User: The target is a DUF6988 family protein from Vibrio, possibly a single domain of it. How does this 63-residue minibinder sit on it?

Target: MTTIEKSFELSKDISKSLEGLTTSSDDKLLFPGLFHSLVIEHHRSIIVLCERQLYSSAASLIRPVFESYVKGLWFAEFAEESDFEKLRNDEFNKEFFKLVNALDKKIIMALKQQKNDIGLI

Starting design: MLSEEQKEIIRLAEEYLATGDQEVLEELREKIKKLKEKNPNAARKVYFTFAFRNSFELLREVA

Modelled complex:
Amino acid sequence: MTTIEKSFELSKDISKSLEGLTTSSDDKLLFPGLFHSLVIEHHRSIIVLCERQLYSSAASLIRPVFESYVKGLWFAEFAEESDFEKLRNDEFNKEFFKLVNALDKKIIMALKQQKNDIGLI
Amino acid sequence: MLSEEQKEIIRLAEEYLATGDQEVLEELREKIKKLKEKNPNAARKVYFTFAFRNSFELLREVA
């Protein structure tokens, strides 16, 4: 089996094992779950596009995958009631790089270097 | 961010992708089901972490 075929099989296996997890109206479970679902949808799209050799289209989804992954983690680990309220009201506007910085100190060092690095301007 | 149990599930997933070993896949299935029973949110976190990593891995060879 190819890596693409194994990835598709594994994605289906894990998805089936996790069926029925959408039972809570609790915002702390609901909102991270929405971003998690986006990661899974984009991942499935990448698999399908790669299977059809549409690699440039698949690559265009990497940024949506990355953004959804970061948001999912941030809302699960750091978000407070005021953040959930802002998201619910379409008023959440925290800069994406701030979400990344909160999740990983190594990423903070890399982002600071990019901002201060003369070669990136 | 991930527990040792969650990291082991990710490792098994990536080992399966590298080897195609059916016993690795069966161990993965068992561990994720046990994690789901204990902590459904932790199991969901593992799944979308795998999806994230696999998305990048599938495209790494194209770049």

Advisor: All structures and binding effects here come from models, not experiments. The binder's third helix lies against a largely hydrophobic, helical surface that includes the target's His36, His43, Ile62 and Tyr69. Its first two helices cover the stretch from target Lys6 to Leu21. Binder Arg29 and Lys45 form salt bridges with target Asp13 and Glu77.

User: What does L58F do? In the binder's third helix, Leu58 touches target Thr3, Ile4, Ser7 and Ile47.

Advisor: It gives a far poorer predicted binder. Phenylalanine keeps those neighbours, but binder Asn54 and Lys36 lose hydrogen bonds to target Ser7 and the Glu19 backbone. The larger ring may shift how the binder sits.

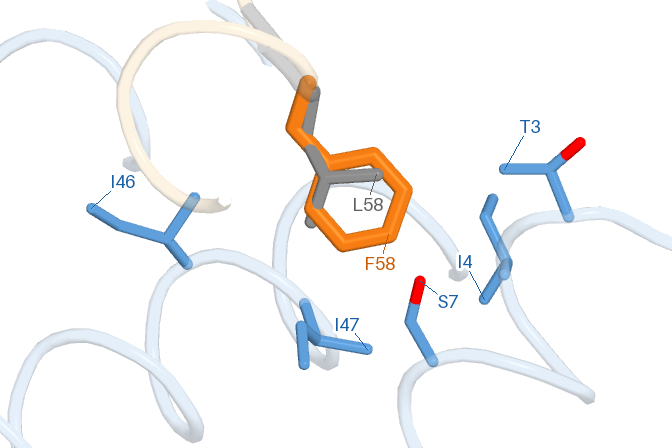
L58F beside target Thr3, Ile4, Ser7 and Ile47, with the old side chain gray, the new one orange and target residues blue. Throughout, dashed lines are the polar contacts of just the one model drawn; some don't hold up in repeat predictions, and the text doesn't count them.

User: And A51I? Binder Ala51, midway along that helix, rests on target His43.

Advisor: This too is a much poorer predicted binder. Isoleucine also reaches target Val39, while binder contacts with Glu9, Leu10 and Leu18 are lost. A branched side chain probably wedges this close approach apart.

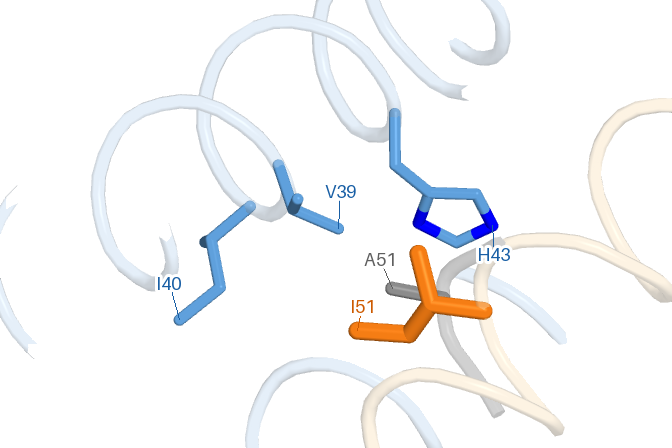
A51I with target Val39, Ile40 and His43.

User: What about L59Y? Near the binder's C-terminus, Leu59 meets target Ala58, Ala59 and Ile62.

Advisor: Predicted binding is about unchanged. Tyrosine trades target Ala58 for Ile118, suggesting room for a ring but no reward.

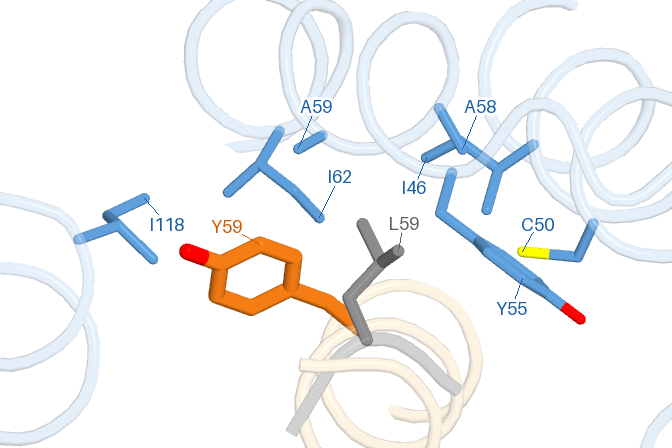
L59Y among target Ala58, Ala59, Ile62 and Ile118.

User: Binder Phe56, a turn earlier, leans on target Ile62. How does F56I fare?

Advisor: It is neither a better nor a poorer predicted binder. Isoleucine only grazes Ile62, so that contact seems to contribute little.

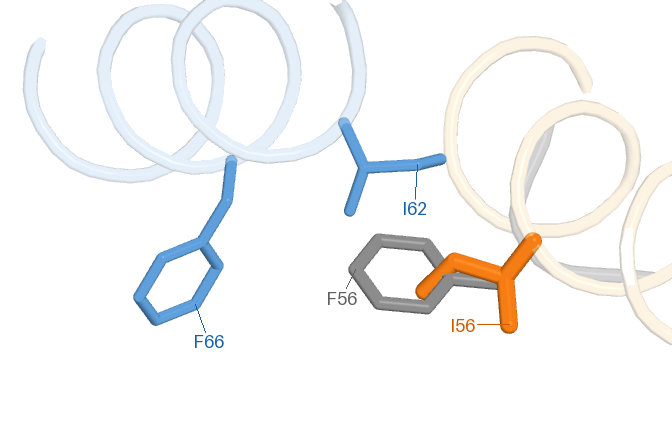
F56I near target Ile62 and Phe66.

User: In the binder's first helix, Tyr16 lies against target Lys6 and hydrogen-bonds to Glu9. What happens with Y16H?

Advisor: The design is a comparable predicted binder. Histidine gives up both contacts for target Leu10, so the hydrogen bond looks dispensable. The starting design remains the incumbent.

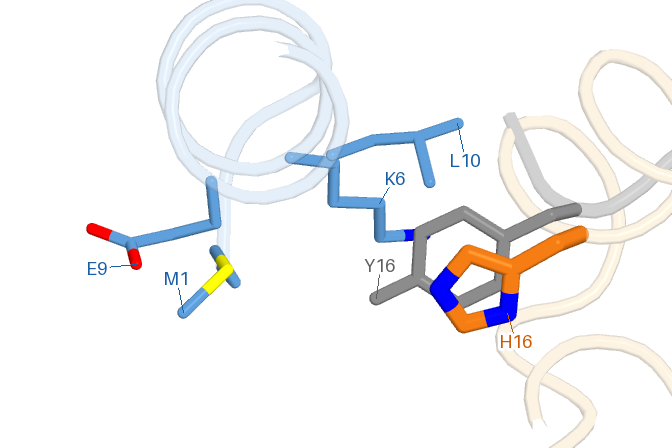
Y16H with target Lys6, Glu9 and Leu10.

User: And Y47H? Binder Tyr47, in the third helix, sits among target Ile14, Ser15, Leu18 and Ile40.

Advisor: That is a better predicted binder and becomes the incumbent. Histidine keeps the same neighbours, while binder Arg44 gains contact with target Leu21 and a hydrogen bond to the Thr22 backbone. Those Arg44 contacts also appear with L59Y and Y16H without benefit, so a better fit of the smaller ring is the likelier reason.

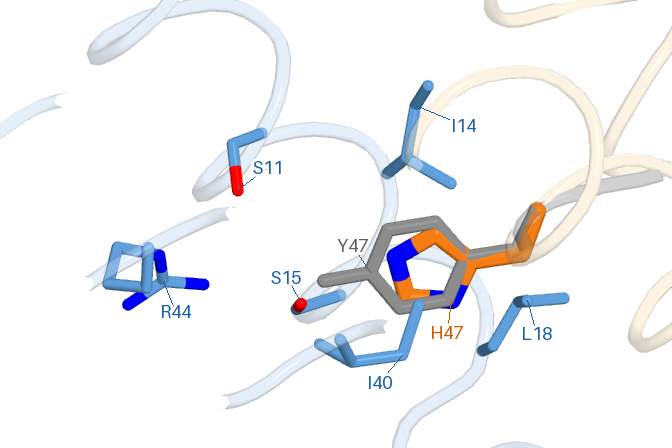
Y47H amid target Ile14, Ser15, Leu18 and Ile40.

User: What does L59W do at the binder leucine touching target Ala58, Ala59 and Ile62?

Advisor: As a predicted binder, it matches the incumbent. Tryptophan retains target Ala59 and Ile62; as with tyrosine, extra bulk appears merely tolerated.

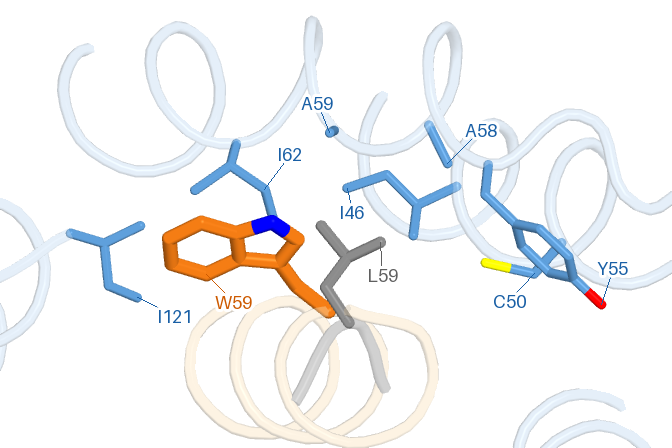
L59W beside target Ala58, Ala59 and Ile62.

User: How about A51G+F52L? Binder Ala51 now touches target Ile40 and His43, and its neighbour Phe52 meets Phe66, Tyr69 and Leu111.

Advisor: The pair makes a poorer predicted binder. Glycine hardly reaches His43, while leucine keeps phenylalanine's partners and adds target Val65. Lost methyl packing, glycine's weak helix preference or the missing aromatic ring could each be responsible.

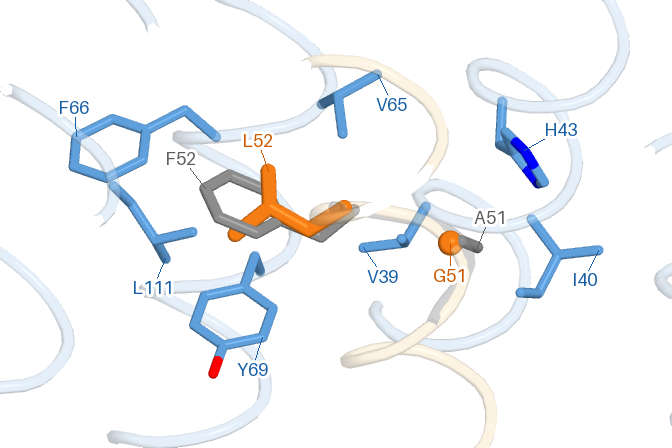
A51G+F52L with target Ile40, His43, Phe66 and Tyr69.

User: And M1I? The binder's N-terminal Met1, outside the helices, contacts target Leu73 and Ile107 in the incumbent.

Advisor: A far poorer predicted binder results. Isoleucine loses Leu73 and only brushes target Lys106 and Ile107. It may lack methionine's reach, though that hardly explains so large a drop.

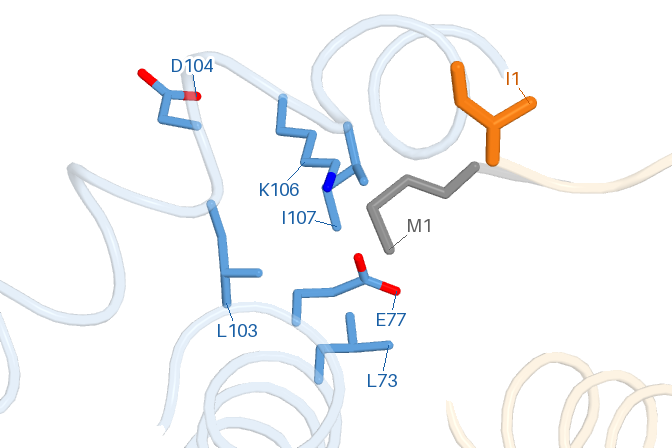
M1I near target Leu73, Lys106 and Ile107.

User: What about Y16N, replacing the binder tyrosine that meets target Lys6 and Glu9?

Advisor: It is a poorer predicted binder. Asparagine loses both and scarcely touches target Leu10. Since histidine is tolerated, a ring's packing surface probably matters more than the hydrogen bond.

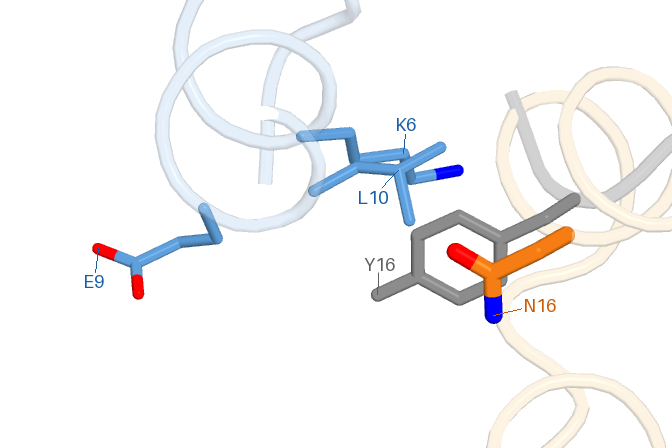
Y16N with target Lys6, Glu9 and Leu10.

User: How does L28I+F50W do? Binder Leu28, in the second helix, touches target Leu10; Phe50, in the third, touches Leu10, Ile14 and His43.

Advisor: This design is a better predicted binder and takes over as incumbent, keeping Y47H. Isoleucine covers target Leu10 and Ile14, while tryptophan leaves Ile14 and spans Ser7, Leu10, Ser11 and His43. Together they plausibly cover the target's first helix more fully, but neither substitution can be credited alone.

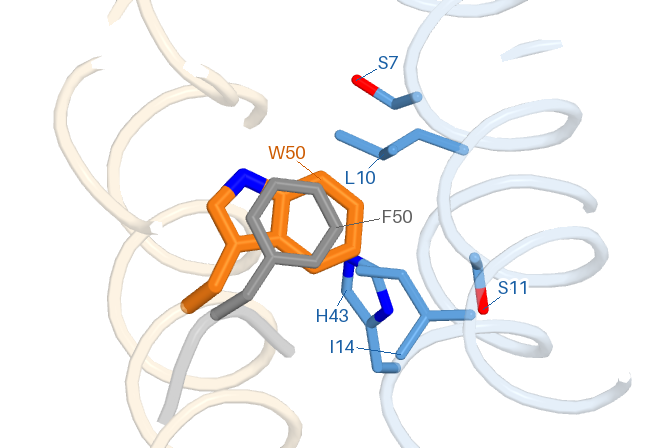
F50W against target Ser7, Leu10, Ser11, Ile14 and His43.

User: And G20E+H47I? Binder Gly20, in a loop, is just within reach of target Lys6; His47 contacts Ile14, Ser15, Leu18 and Ile40.

Advisor: It is a much poorer predicted binder. Glutamate lies against target Met1 and Lys6 without a salt bridge, and isoleucine loses Ser15 and Ile40. Isoleucine may fill that site badly, or the loop may need glycine's flexibility; the effects cannot be separated.

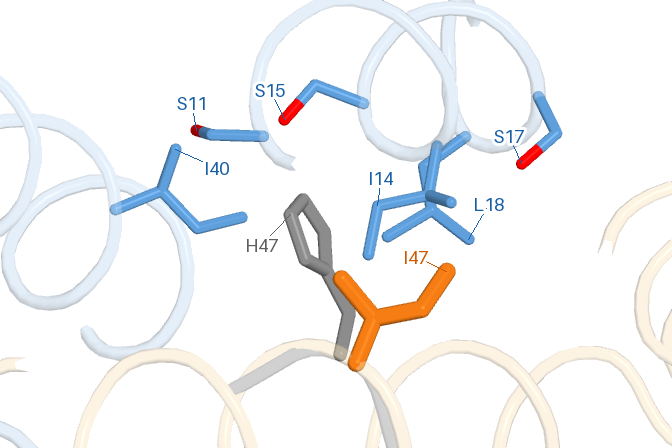
H47I with target Ile14, Ser15, Leu18 and Ile40.

User: What about F56L+L58A? Binder Phe56 touches target Ile62, and Leu58 now touches only Ile47.

Advisor: The result is an equivalent predicted binder. Leucine holds Ile62, while alanine makes only glancing contact with target Ile47 and Cys50. Position 58 apparently accepts shrinking more readily than enlarging.

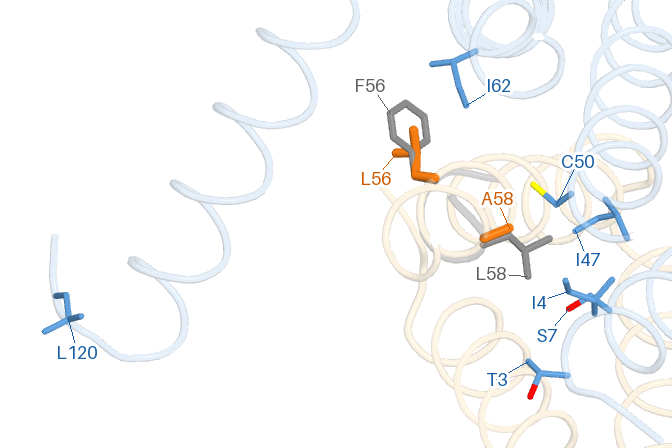
F56L+L58A near target Ile47, Cys50 and Ile62.

User: In the first helix, binder Leu17 touches target Lys6 and Ser7, and has a backbone hydrogen bond with Lys6. What does L17I do?

Advisor: Predicted binding holds steady. Isoleucine preserves all those contacts, as fits a similar-sized hydrophobic residue.

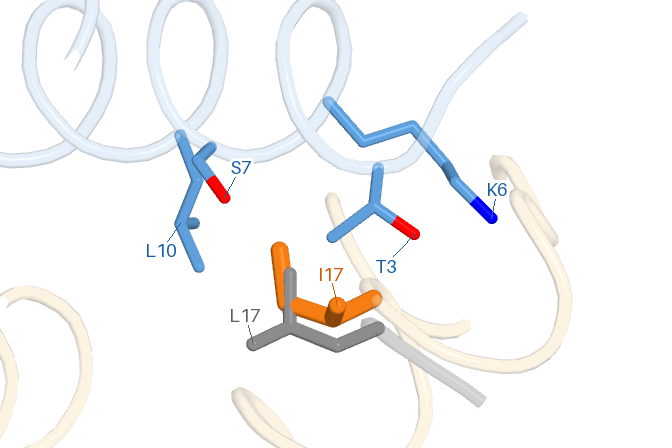
L17I beside target Lys6 and Ser7.

User: And N54D? Binder Asn54, in the third helix, hydrogen-bonds to target Ser7 and His43.

Advisor: It makes a similar predicted binder. Aspartate keeps both bonds, suggesting that a short hydrogen-bond acceptor suffices, charged or not.

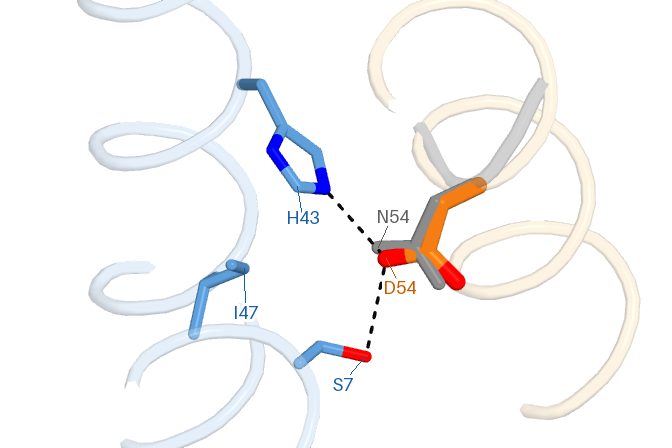
N54D with target Ser7, His43 and Ile47.

User: How about F48W? Binder Phe48, also in the third helix, contacts target His36, Val39, Tyr69, Gly72 and Leu73.

Advisor: This predicted binder is level with the incumbent. Tryptophan gains a hydrogen bond to His36 but loses Val39 and Gly72, changes that may cancel.

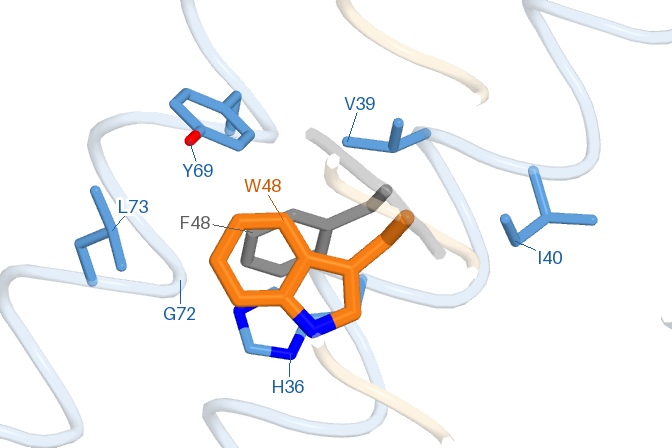
F48W among target His36, Val39, Tyr69, Gly72 and Leu73.

User: Binder Arg60, near the C-terminus, has no lasting target contact. What happens with R60Q?

Advisor: Predicted binding is essentially the same. Glutamine also stays clear of the target, so the charge seems unimportant.

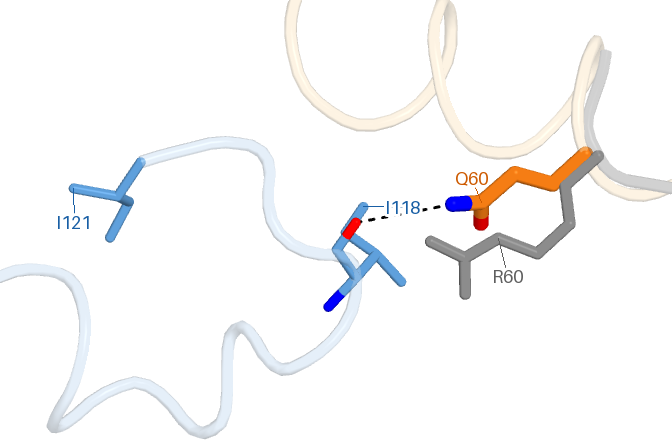
R60Q with target Ile118 and Ile121.

User: And F48M, replacing the binder phenylalanine against target His36, Val39, Tyr69, Gly72 and Leu73?

Advisor: It is a better predicted binder and becomes the incumbent. Methionine keeps all but Leu73, and binder Thr49 now lies against target Tyr69. A flexible chain may follow this pocket better than either rigid ring.

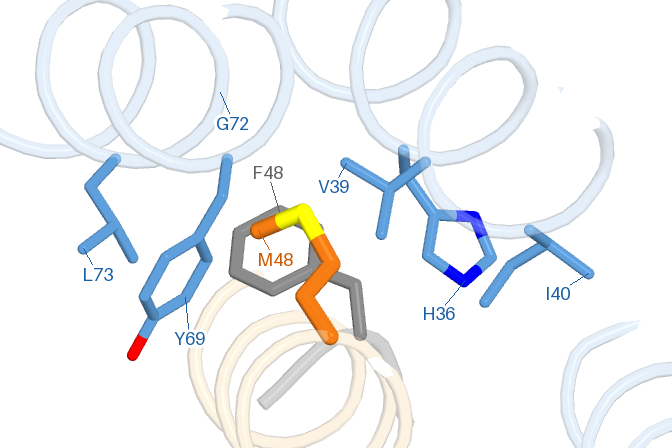
F48M among target His36, Val39, Tyr69, Gly72 and Leu73.

User: Which design is best overall?

Advisor: The one carrying L28I+Y47H+F48M+F50W. It is a far better predicted binder than the start, with a confidently modelled interface.

Final design: MLSEEQKEIIRLAEEYLATGDQEVLEEIREKIKKLKEKNPNAARKVHMTWAFRNSFELLREVA

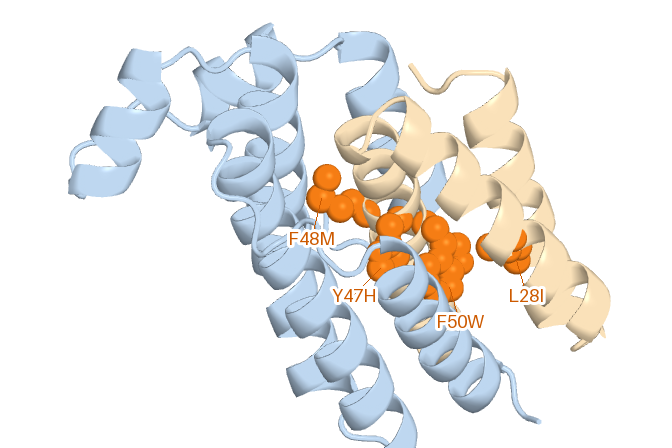
The whole final complex, with the target pale blue, the binder pale orange and side chains differing from the start as orange spheres.

User: What does this target want from a binder?

Advisor: The predictions favor a close fit along the binder's third helix. They prefer histidine at 47, which in the final design hydrogen-bonds to target His36, and flexible methionine at 48, between His36 and Tyr69. Tryptophan at 50 paired with isoleucine at 28 covers the region around target Leu10. Small Ala51 suits the approach to His43, with Phe52 alongside against target Phe66 and Tyr69.

Binder position 54 accepts asparagine or aspartate for bonding to target Ser7 and His43, and position 16 does best with a ring. Binder Arg29 and Lys45 retain their salt bridges to target Asp13 and Glu77, though their importance is untested. Positions 17, 56, 59 and 60 tolerate the substitutions tried.

The predictions disfavor added bulk at binder positions 51 and 58, asparagine at 16, isoleucine at 1, and the combinations A51G+F52L and G20E+H47I.